A minibinder against a DUF2577 protein from Paenibacillus

An aspartate on a helix offers its negative charge beside a patch of hydrophobic side chains on the target, a DUF2577 domain-containing protein from Paenibacillus. A loop rich in glycine and glutamine completes the site. All structures and binding effects described here are computed, not measured.

The target sequence is: MYKQLQKIALGTLDASKPSESIVGQVTGVNPLEITVDQKLVLDADLLLVTERVKRYVVSLTHSHIYKDVTPTETATKTTQTALPDVLVIREGLKMGDAVVLQQMKGGQQFVVVDKLVKP

The starting binder, 77 residues long, is: SNALLDALQKEPPDSEAYQELLLEYVEERARKMSPERAERFVSRRREVIKSGFFSYIPESMLDKMEEIKEKVLKEKQ

In silico complex, binder last:
Amino acid sequence: MYKQLQKIALGTLDASKPSESIVGQVTGVNPLEITVDQKLVLDADLLLVTERVKRYVVSLTHSHIYKDVTPTETATKTTQTALPDVLVIREGLKMGDAVVLQQMKGGQQFVVVDKLVKP
Amino acid sequence: SNALLDALQKEPPDSEAYQELLLEYVEERARKMSPERAERFVSRRREVIKSGFFSYIPESMLDKMEEIKEKVLKEKQ
């Protein structure tokens, strides 16, 4: 009786256990390596990244067409090109970054969910 | 090698087929590395499996990975 009740309670605790977040540190880039607990090294084939932690750039390069009017003529002209360089929205993962990881269902890979920063 | 990784990722992780694919994948990768990198790779993967994140993998797999490491390192001598 007592052992059976204890077994049921332990099984209930395991089944209700939420997925745990794992904190790691980036210890390699290109290829990506993340170290957990200062000793477990997850190499790139065990890792997936969210797009949130990838480098993301956009181009806002543009120009405008306008009419340049003088007493004798009208010309269609284009303004100088604006914003010729890409705008970096997110830099991506770098050495020393703290990250939160979640193990995928089935246990084969870990997702790098996001970077962690102190407030 | 991409095909082997893809097959591994689709296999139920608590199956014997998964265990066979994992050993095959680890061996294939280690063979493509320098001896120093191969030893580090297998040892690191063995530690990850040992950590309990892969509790569905039996402890006998750790011995088999050690055998693969020794086999591959001997081939590179």

At the outset, the binder's Tyr25, Arg29 and Arg45 meet that aspartate, Asp45, while its Val48, Ser51, Phe53 and Phe54 cover the target's Ile22, Leu40, Leu42 and Phe110. Each candidate makes swaps in the working design, the best binder so far.

The first candidate changes arginine 44 to histidine and tyrosine 56 to glycine. Arg44 forms a salt bridge with target Glu33 and rests on Val41; Tyr56 hydrogen-bonds to the target backbone at Gly107. With these swaps, predicted affinity rises, and both are kept. His44 retains Val41, and Gly56 makes no steady contact. The lost bonds appear dispensable, though the contacts do not explain the gain.

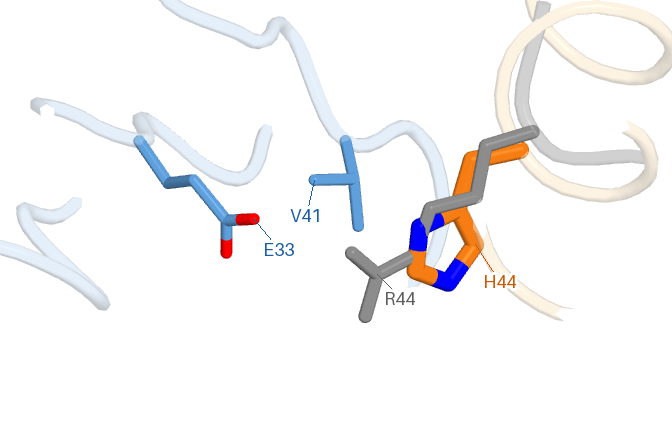
Arginine 44 to histidine, with the old side chain gray, the new one orange, and target Glu33 and Val41 blue. Dashes in these pictures mark polar contacts in a single prediction; the text goes by what most predictions agree on, which may be fewer bonds.

Next come leucine 8 to asparagine, arginine 29 to alanine and phenylalanine 54 to tyrosine. Leu8 bonds through its backbone to target Gln108, Arg29 pairs with Asp43 and Asp45, and Phe54 touches Leu46, Gln108 and Phe110. Carrying these swaps, the binder is predicted to be far weaker than the working design. No reliable pose emerges; losing a charge or burying a hydroxyl could be responsible.

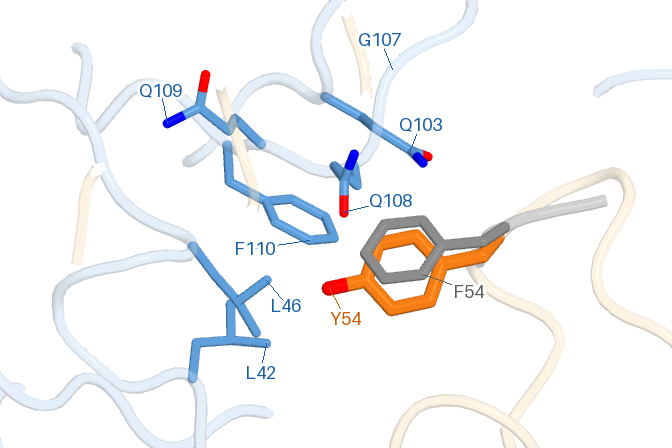
Phenylalanine 54 to tyrosine, overlaid on the earlier pose, near target Leu46, Gln108 and Phe110.

Another candidate changes glutamine 9 to alanine, phenylalanine 41 to methionine and phenylalanine 54 to methionine. Gln9 bonds to the backbone of target Asp45, Phe41 touches Asp43, and Phe54 lies against Leu46, Gln108 and Phe110. Next to the working design, this variant is predicted to bind better, and it takes over. Met54 keeps the same partners, Met41 adds Asp45, and Ala9 meets Lys105. The pose shifts, and binder Tyr18 bonds to the backbone of target Gly106. Smaller or more flexible side chains may let the binder settle against this loop.

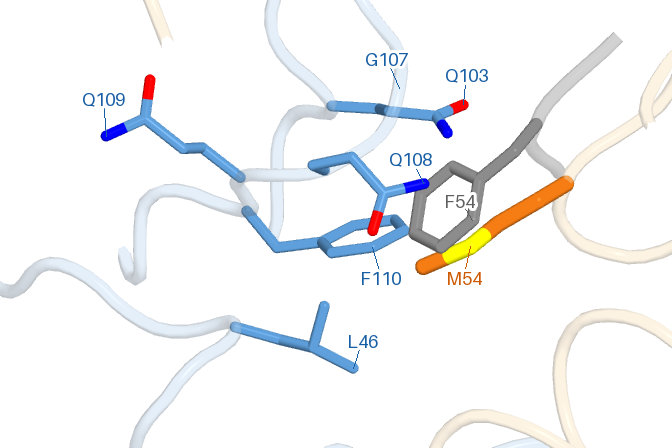
Phenylalanine 54 to methionine, near target Leu46, Gln108 and Phe110.

Leucine 22 to methionine and serine 51 to aspartate alter residues that touch target Gln108 and Leu40, respectively. With this pair, computed affinity falls sharply. The binder cannot be placed with confidence. A carboxylate beside a leucine is a plausible cause, since it would shed water without gaining a partner.

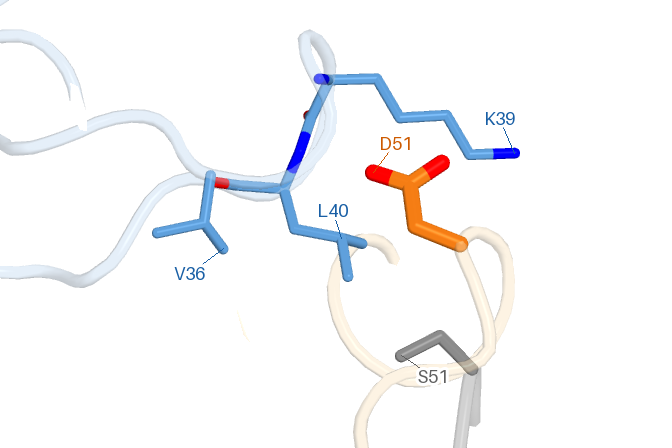
Serine 51 to aspartate, overlaid on the earlier pose, near target Val36, Lys39 and Leu40.

The next swaps are leucine 5 to serine and arginine 29 to asparagine. Leu5 leans on target Gln109, and Arg29 pairs with Asp45. Carrying both, the binder is expected to be much weaker. Asn29 has no steady partner, Ser5 only grazes Asp45, and the shifted pose breaks binder Tyr18's hydrogen bonds. The shorter side chains probably loosen the hold of the first two helices.

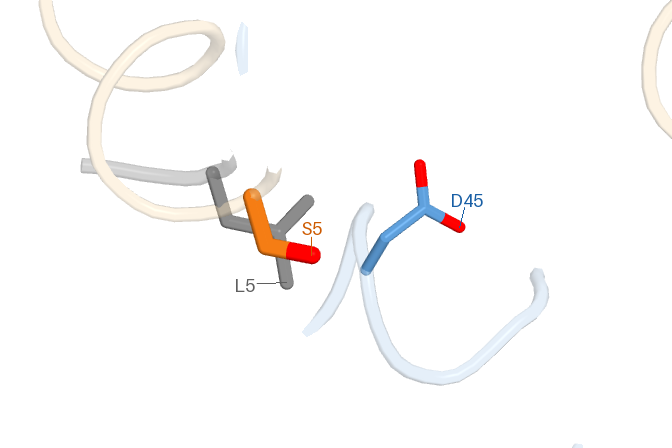
Leucine 5 to serine near target Asp45, with the old binder overlaid on the new pose.

One candidate combines aspartate 6 to glutamate, tyrosine 25 to leucine, serine 34 to proline and valine 48 to leucine. Tyr25 hydrogen-bonds to target Asp45 and Val48 touches Leu42; the other two have no lasting contact. Next to the working design, it binds better in the prediction, and all four swaps go forward. Leu48 stays on Leu42, Leu25 brushes Gln108, and binder Arg29 gains a bond to the Asp45 backbone. Leucine may fill the hydrophobic patch more fully, but no single swap can be credited.

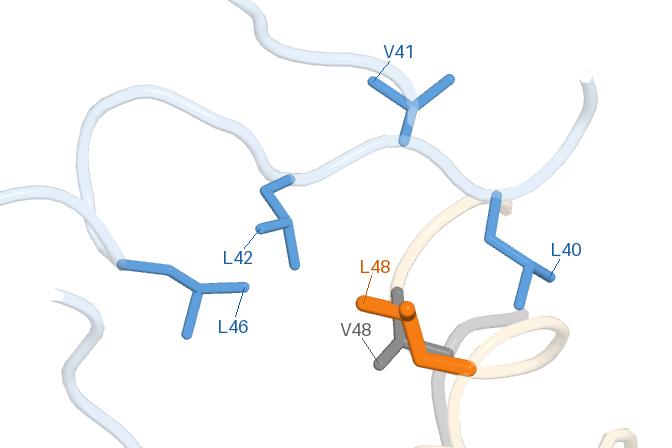
Valine 48 to leucine, near target Leu40, Leu42 and Leu46.

Then come leucine 8 to methionine, leucine 25 to phenylalanine, leucine 48 to valine and serine 51 to threonine. Leu8 and, faintly, Leu25 touch target Gln108; Leu48 touches Leu42, and Ser51 touches Leu40. With these swaps, predicted affinity drops steeply. Met8 keeps Gln108 and Phe25 skims Gln109, while Val48 moves to Phe110 and Thr51 nearly leaves Leu40. Binder Phe53 also loses target Val36, suggesting a poorer fit across the patch.

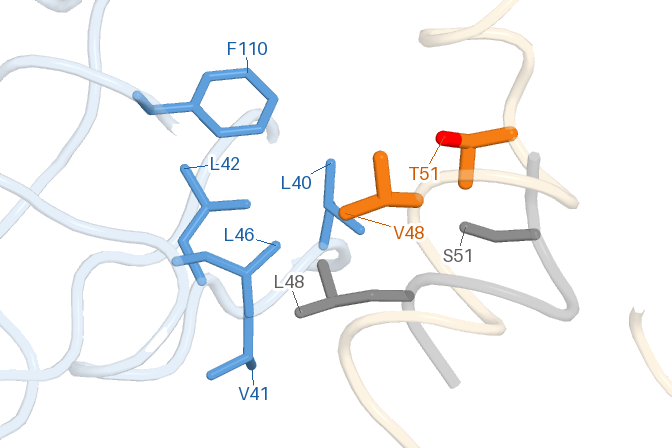
Leucine 48 to valine and serine 51 to threonine, near target Leu40, Leu42 and Phe110.

The following candidate has tyrosine 18 to glutamate, arginine 45 to glutamine and serine 51 to aspartate. Tyr18 bonds to target Gly106 and Gln108, Arg45 pairs with Asp45 and lies on Leu46, and Ser51 touches Leu40. So altered, the binder is predicted to be far weaker. It has no dependable pose. Adding two acids and removing a base probably suits this acidic site poorly.

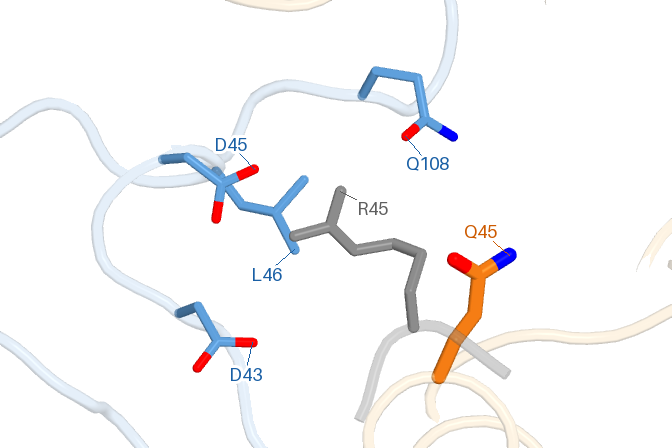
Arginine 45 to glutamine, overlaid on the earlier pose, near target Asp43, Asp45 and Leu46.

Alanine 9 to glutamate and histidine 44 to arginine arrive with arginine 45 to phenylalanine and phenylalanine 53 to lysine. The binder's Ala9 touches target Lys105, His44 meets Val41 and Asp43, Arg45 holds Asp45 and Leu46, and Phe53 nestles among Ile22, Val36, Leu40 and Phe110. Next to the working design, this variant is computed to bind far worse. Its placement is uncertain, but a lysine in hydrophobic surroundings and a missing salt bridge are likely costs.

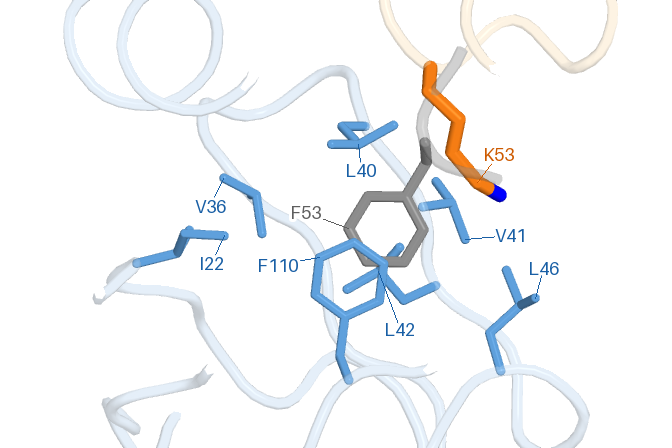
Phenylalanine 53 to lysine, near target Ile22, Val36, Leu40 and Phe110.

A further candidate changes leucine 8 to methionine, leucine 25 to tyrosine and methionine 54 to leucine. All three old residues reach target Gln108, Leu25 only just, and Met54 also touches Leu46 and Phe110. With these swaps, modelled affinity falls a long way. In a shifted pose, Tyr25 returns to Asp45, Met8 has no steady contact, and Leu54 misses Phe110. Leucine may lack the reach that methionine and phenylalanine both have here.

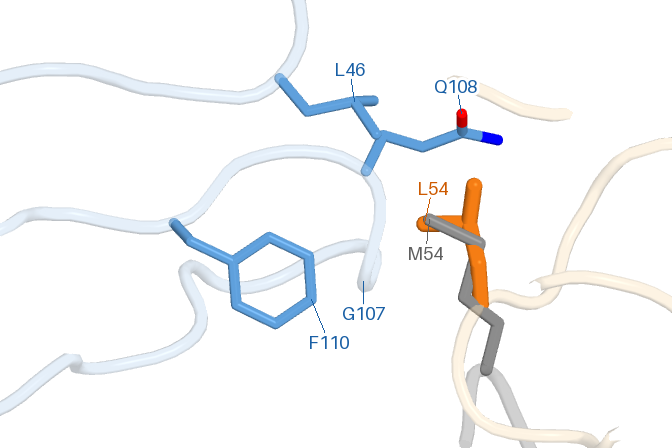
Methionine 54 to leucine, near target Leu46, Gln108 and Phe110.

The next set is arginine 29 to asparagine, histidine 44 to leucine and leucine 48 to phenylalanine. Arg29 holds both the side chain and the backbone of target Asp45, His44 rests on Val41 and bonds to Asp43, and Leu48 touches Leu42. Carrying these swaps, the binder is predicted to be much weaker. Asn29 and Leu44 keep their neighbours but lose the salt bridge and hydrogen bonds. Phe48 spreads over target Leu40, Leu46 and Phe110, while binder Met54 gives up its usual partners for Gly107. The larger ring may crowd the methionine out.

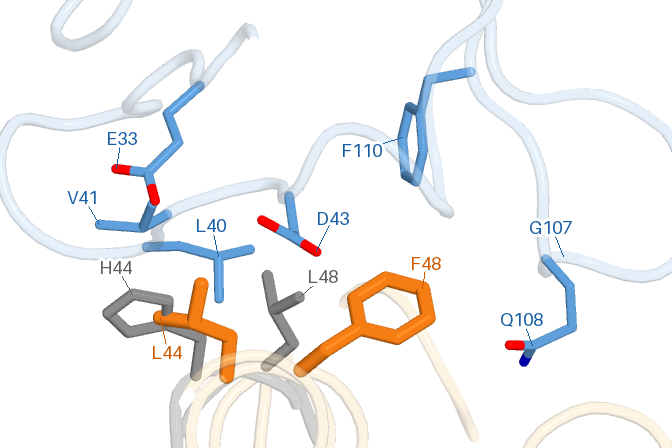
Leucine 48 to phenylalanine and histidine 44 to leucine, near target Leu40, Val41, Asp43 and Phe110.

Another candidate joins alanine 9 to tyrosine, tyrosine 18 to asparagine, leucine 22 to glutamine and phenylalanine 53 to glycine. The first three old residues line the target loop at Lys105, Gly106 and Gln108, and Phe53 sits among Ile22, Val36, Leu40 and Phe110. Next to the working design, this variant is expected to bind far worse. The model finds no convincing placement. Glycine has no side chain to replace the ring, which probably leaves much of the patch bare, though the other swaps may share the blame.

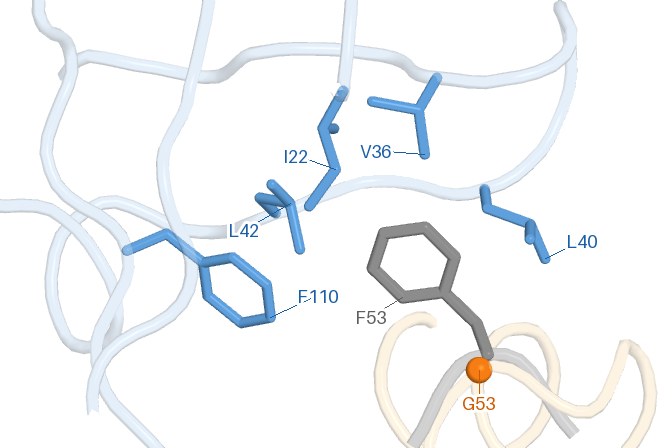
Phenylalanine 53 to glycine, overlaid on the earlier pose, near target Ile22, Val36, Leu40 and Phe110.

Proline 35 to alanine and arginine 40 to lysine now accompany methionine 54 to leucine. Pro35 has no regular partner, Arg40 pairs with target Glu33, and Met54 touches Leu46, Gln108 and Phe110. With this set, predicted affinity falls sharply. The pose moves, Lys40 does not keep the salt bridge, and Leu54 again misses Phe110. The repetition casts suspicion on Leu54 without isolating it.

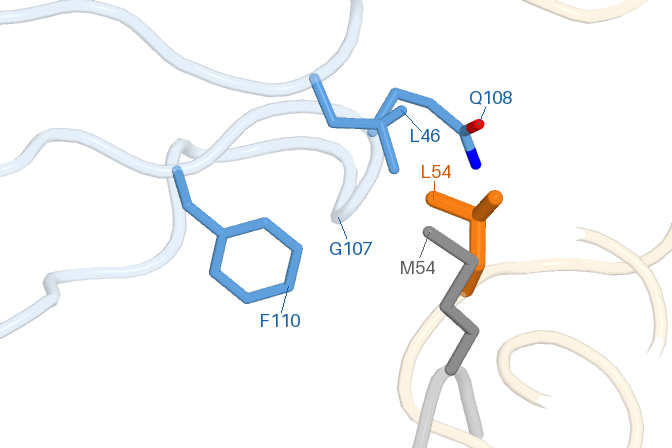
Methionine 54 to leucine, near target Leu46, Gly107, Gln108 and Phe110.

Leucine 5 to threonine, leucine 22 to phenylalanine and arginine 29 to aspartate come together. The two leucines lean on target Gln109 and Gln108, respectively, and Arg29 grips Asp45. Carrying all three swaps, the binder is computed to be weaker than the working design. Thr5 and Phe22 keep the same partners, but Asp29 sets one negative charge beside another. New salt bridges, from binder Lys32 to target Asp45 and from binder Arg45 to target Asp43, may partly offset the repulsion.

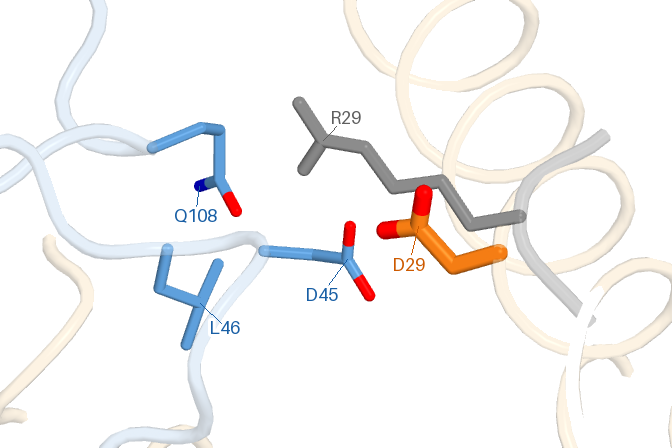
Arginine 29 to aspartate, near target Asp45, Leu46 and Gln108.

Arginine 37 to phenylalanine and arginine 40 to leucine both lie on the binder's third helix. Arg37 only brushes target Pro31, while Arg40 pairs with Glu33. Next to the working design, this variant is predicted to bind much worse. Neither new side chain finds a lasting partner, and in the shifted pose binder Ala9 and Tyr18 lose contacts with the target loop. Removing two positive charges may weaken the attraction to this acidic surface.

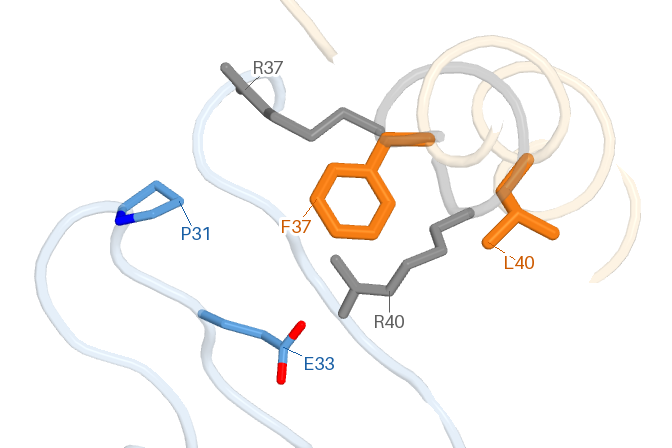
Arginine 37 to phenylalanine and arginine 40 to leucine, near target Pro31 and Glu33.

A further candidate has alanine 9 to leucine, leucine 22 to isoleucine and leucine 48 to phenylalanine. The old residues touch target Lys105, Gln108 and Leu42, in that order. With these swaps, modelled affinity drops steeply. The pose is too uncertain to give new contacts, but added bulk at positions 9 and 48 could prevent a close fit.

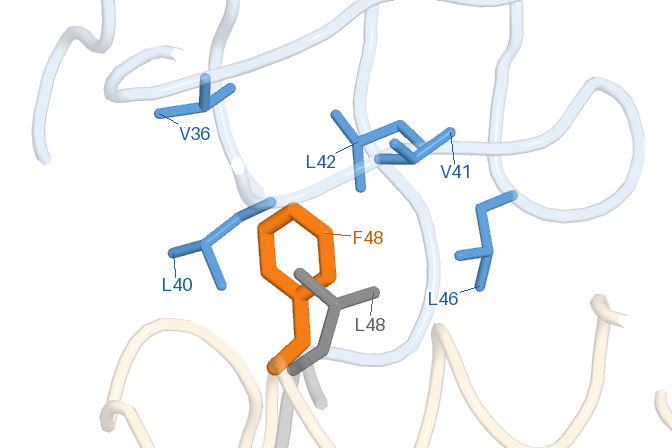
Leucine 48 to phenylalanine, near target Leu40, Leu42 and Leu46.

The best design overall is the sixth candidate, predicted to bind far better than the starting binder, with a confidently modelled interface. It carries His44 and Gly56 from the first candidate, Ala9, Met41 and Met54 from the third, and its own Glu6, Leu25, Pro34 and Leu48.

Its sequence is: SNALLEALAKEPPDSEAYQELLLELVEERARKMPPERAERMVSHRRELIKSGFMSGIPESMLDKMEEIKEKVLKEKQ

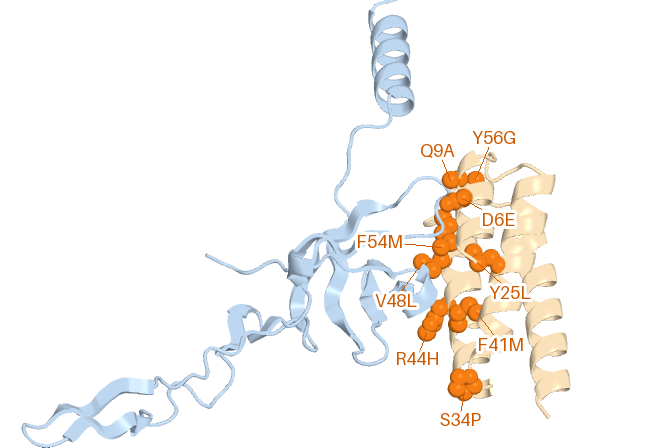
The whole final complex, with the target pale blue, the binder pale orange, and side chains that differ from the start as orange spheres.

Because the swaps always come in groups, the preferences of single positions remain inferences. The predictions favor a binder that answers the target's acids with arginines: Arg29 and Arg45 at target Asp45, and Arg40 at target Glu33. Position 44 does not seem to need one, as histidine there can bond to target Asp43. Over the hydrophobic patch, they favor an aromatic ring at binder position 53, a long, flexible methionine at 54, a medium-sized leucine at 48 and a small, neutral serine at 51. Along the target loop from Lys105 to Gln109, they favor the binder's small Ala9, its hydrogen-bonding Tyr18, and leucines at 5, 8 and 22.

The predictions disfavor candidates that remove those arginines, put an acid at 29 or 51, or replace the ring at 53 with a charge or a gap. Hydrophobic character alone appears insufficient, since candidates that replace Leu48 with valine or phenylalanine, or Met54 with leucine, are all predicted to bind far worse. In these models, the target rewards side chains that match its patch in size and shape, with positive charges alongside.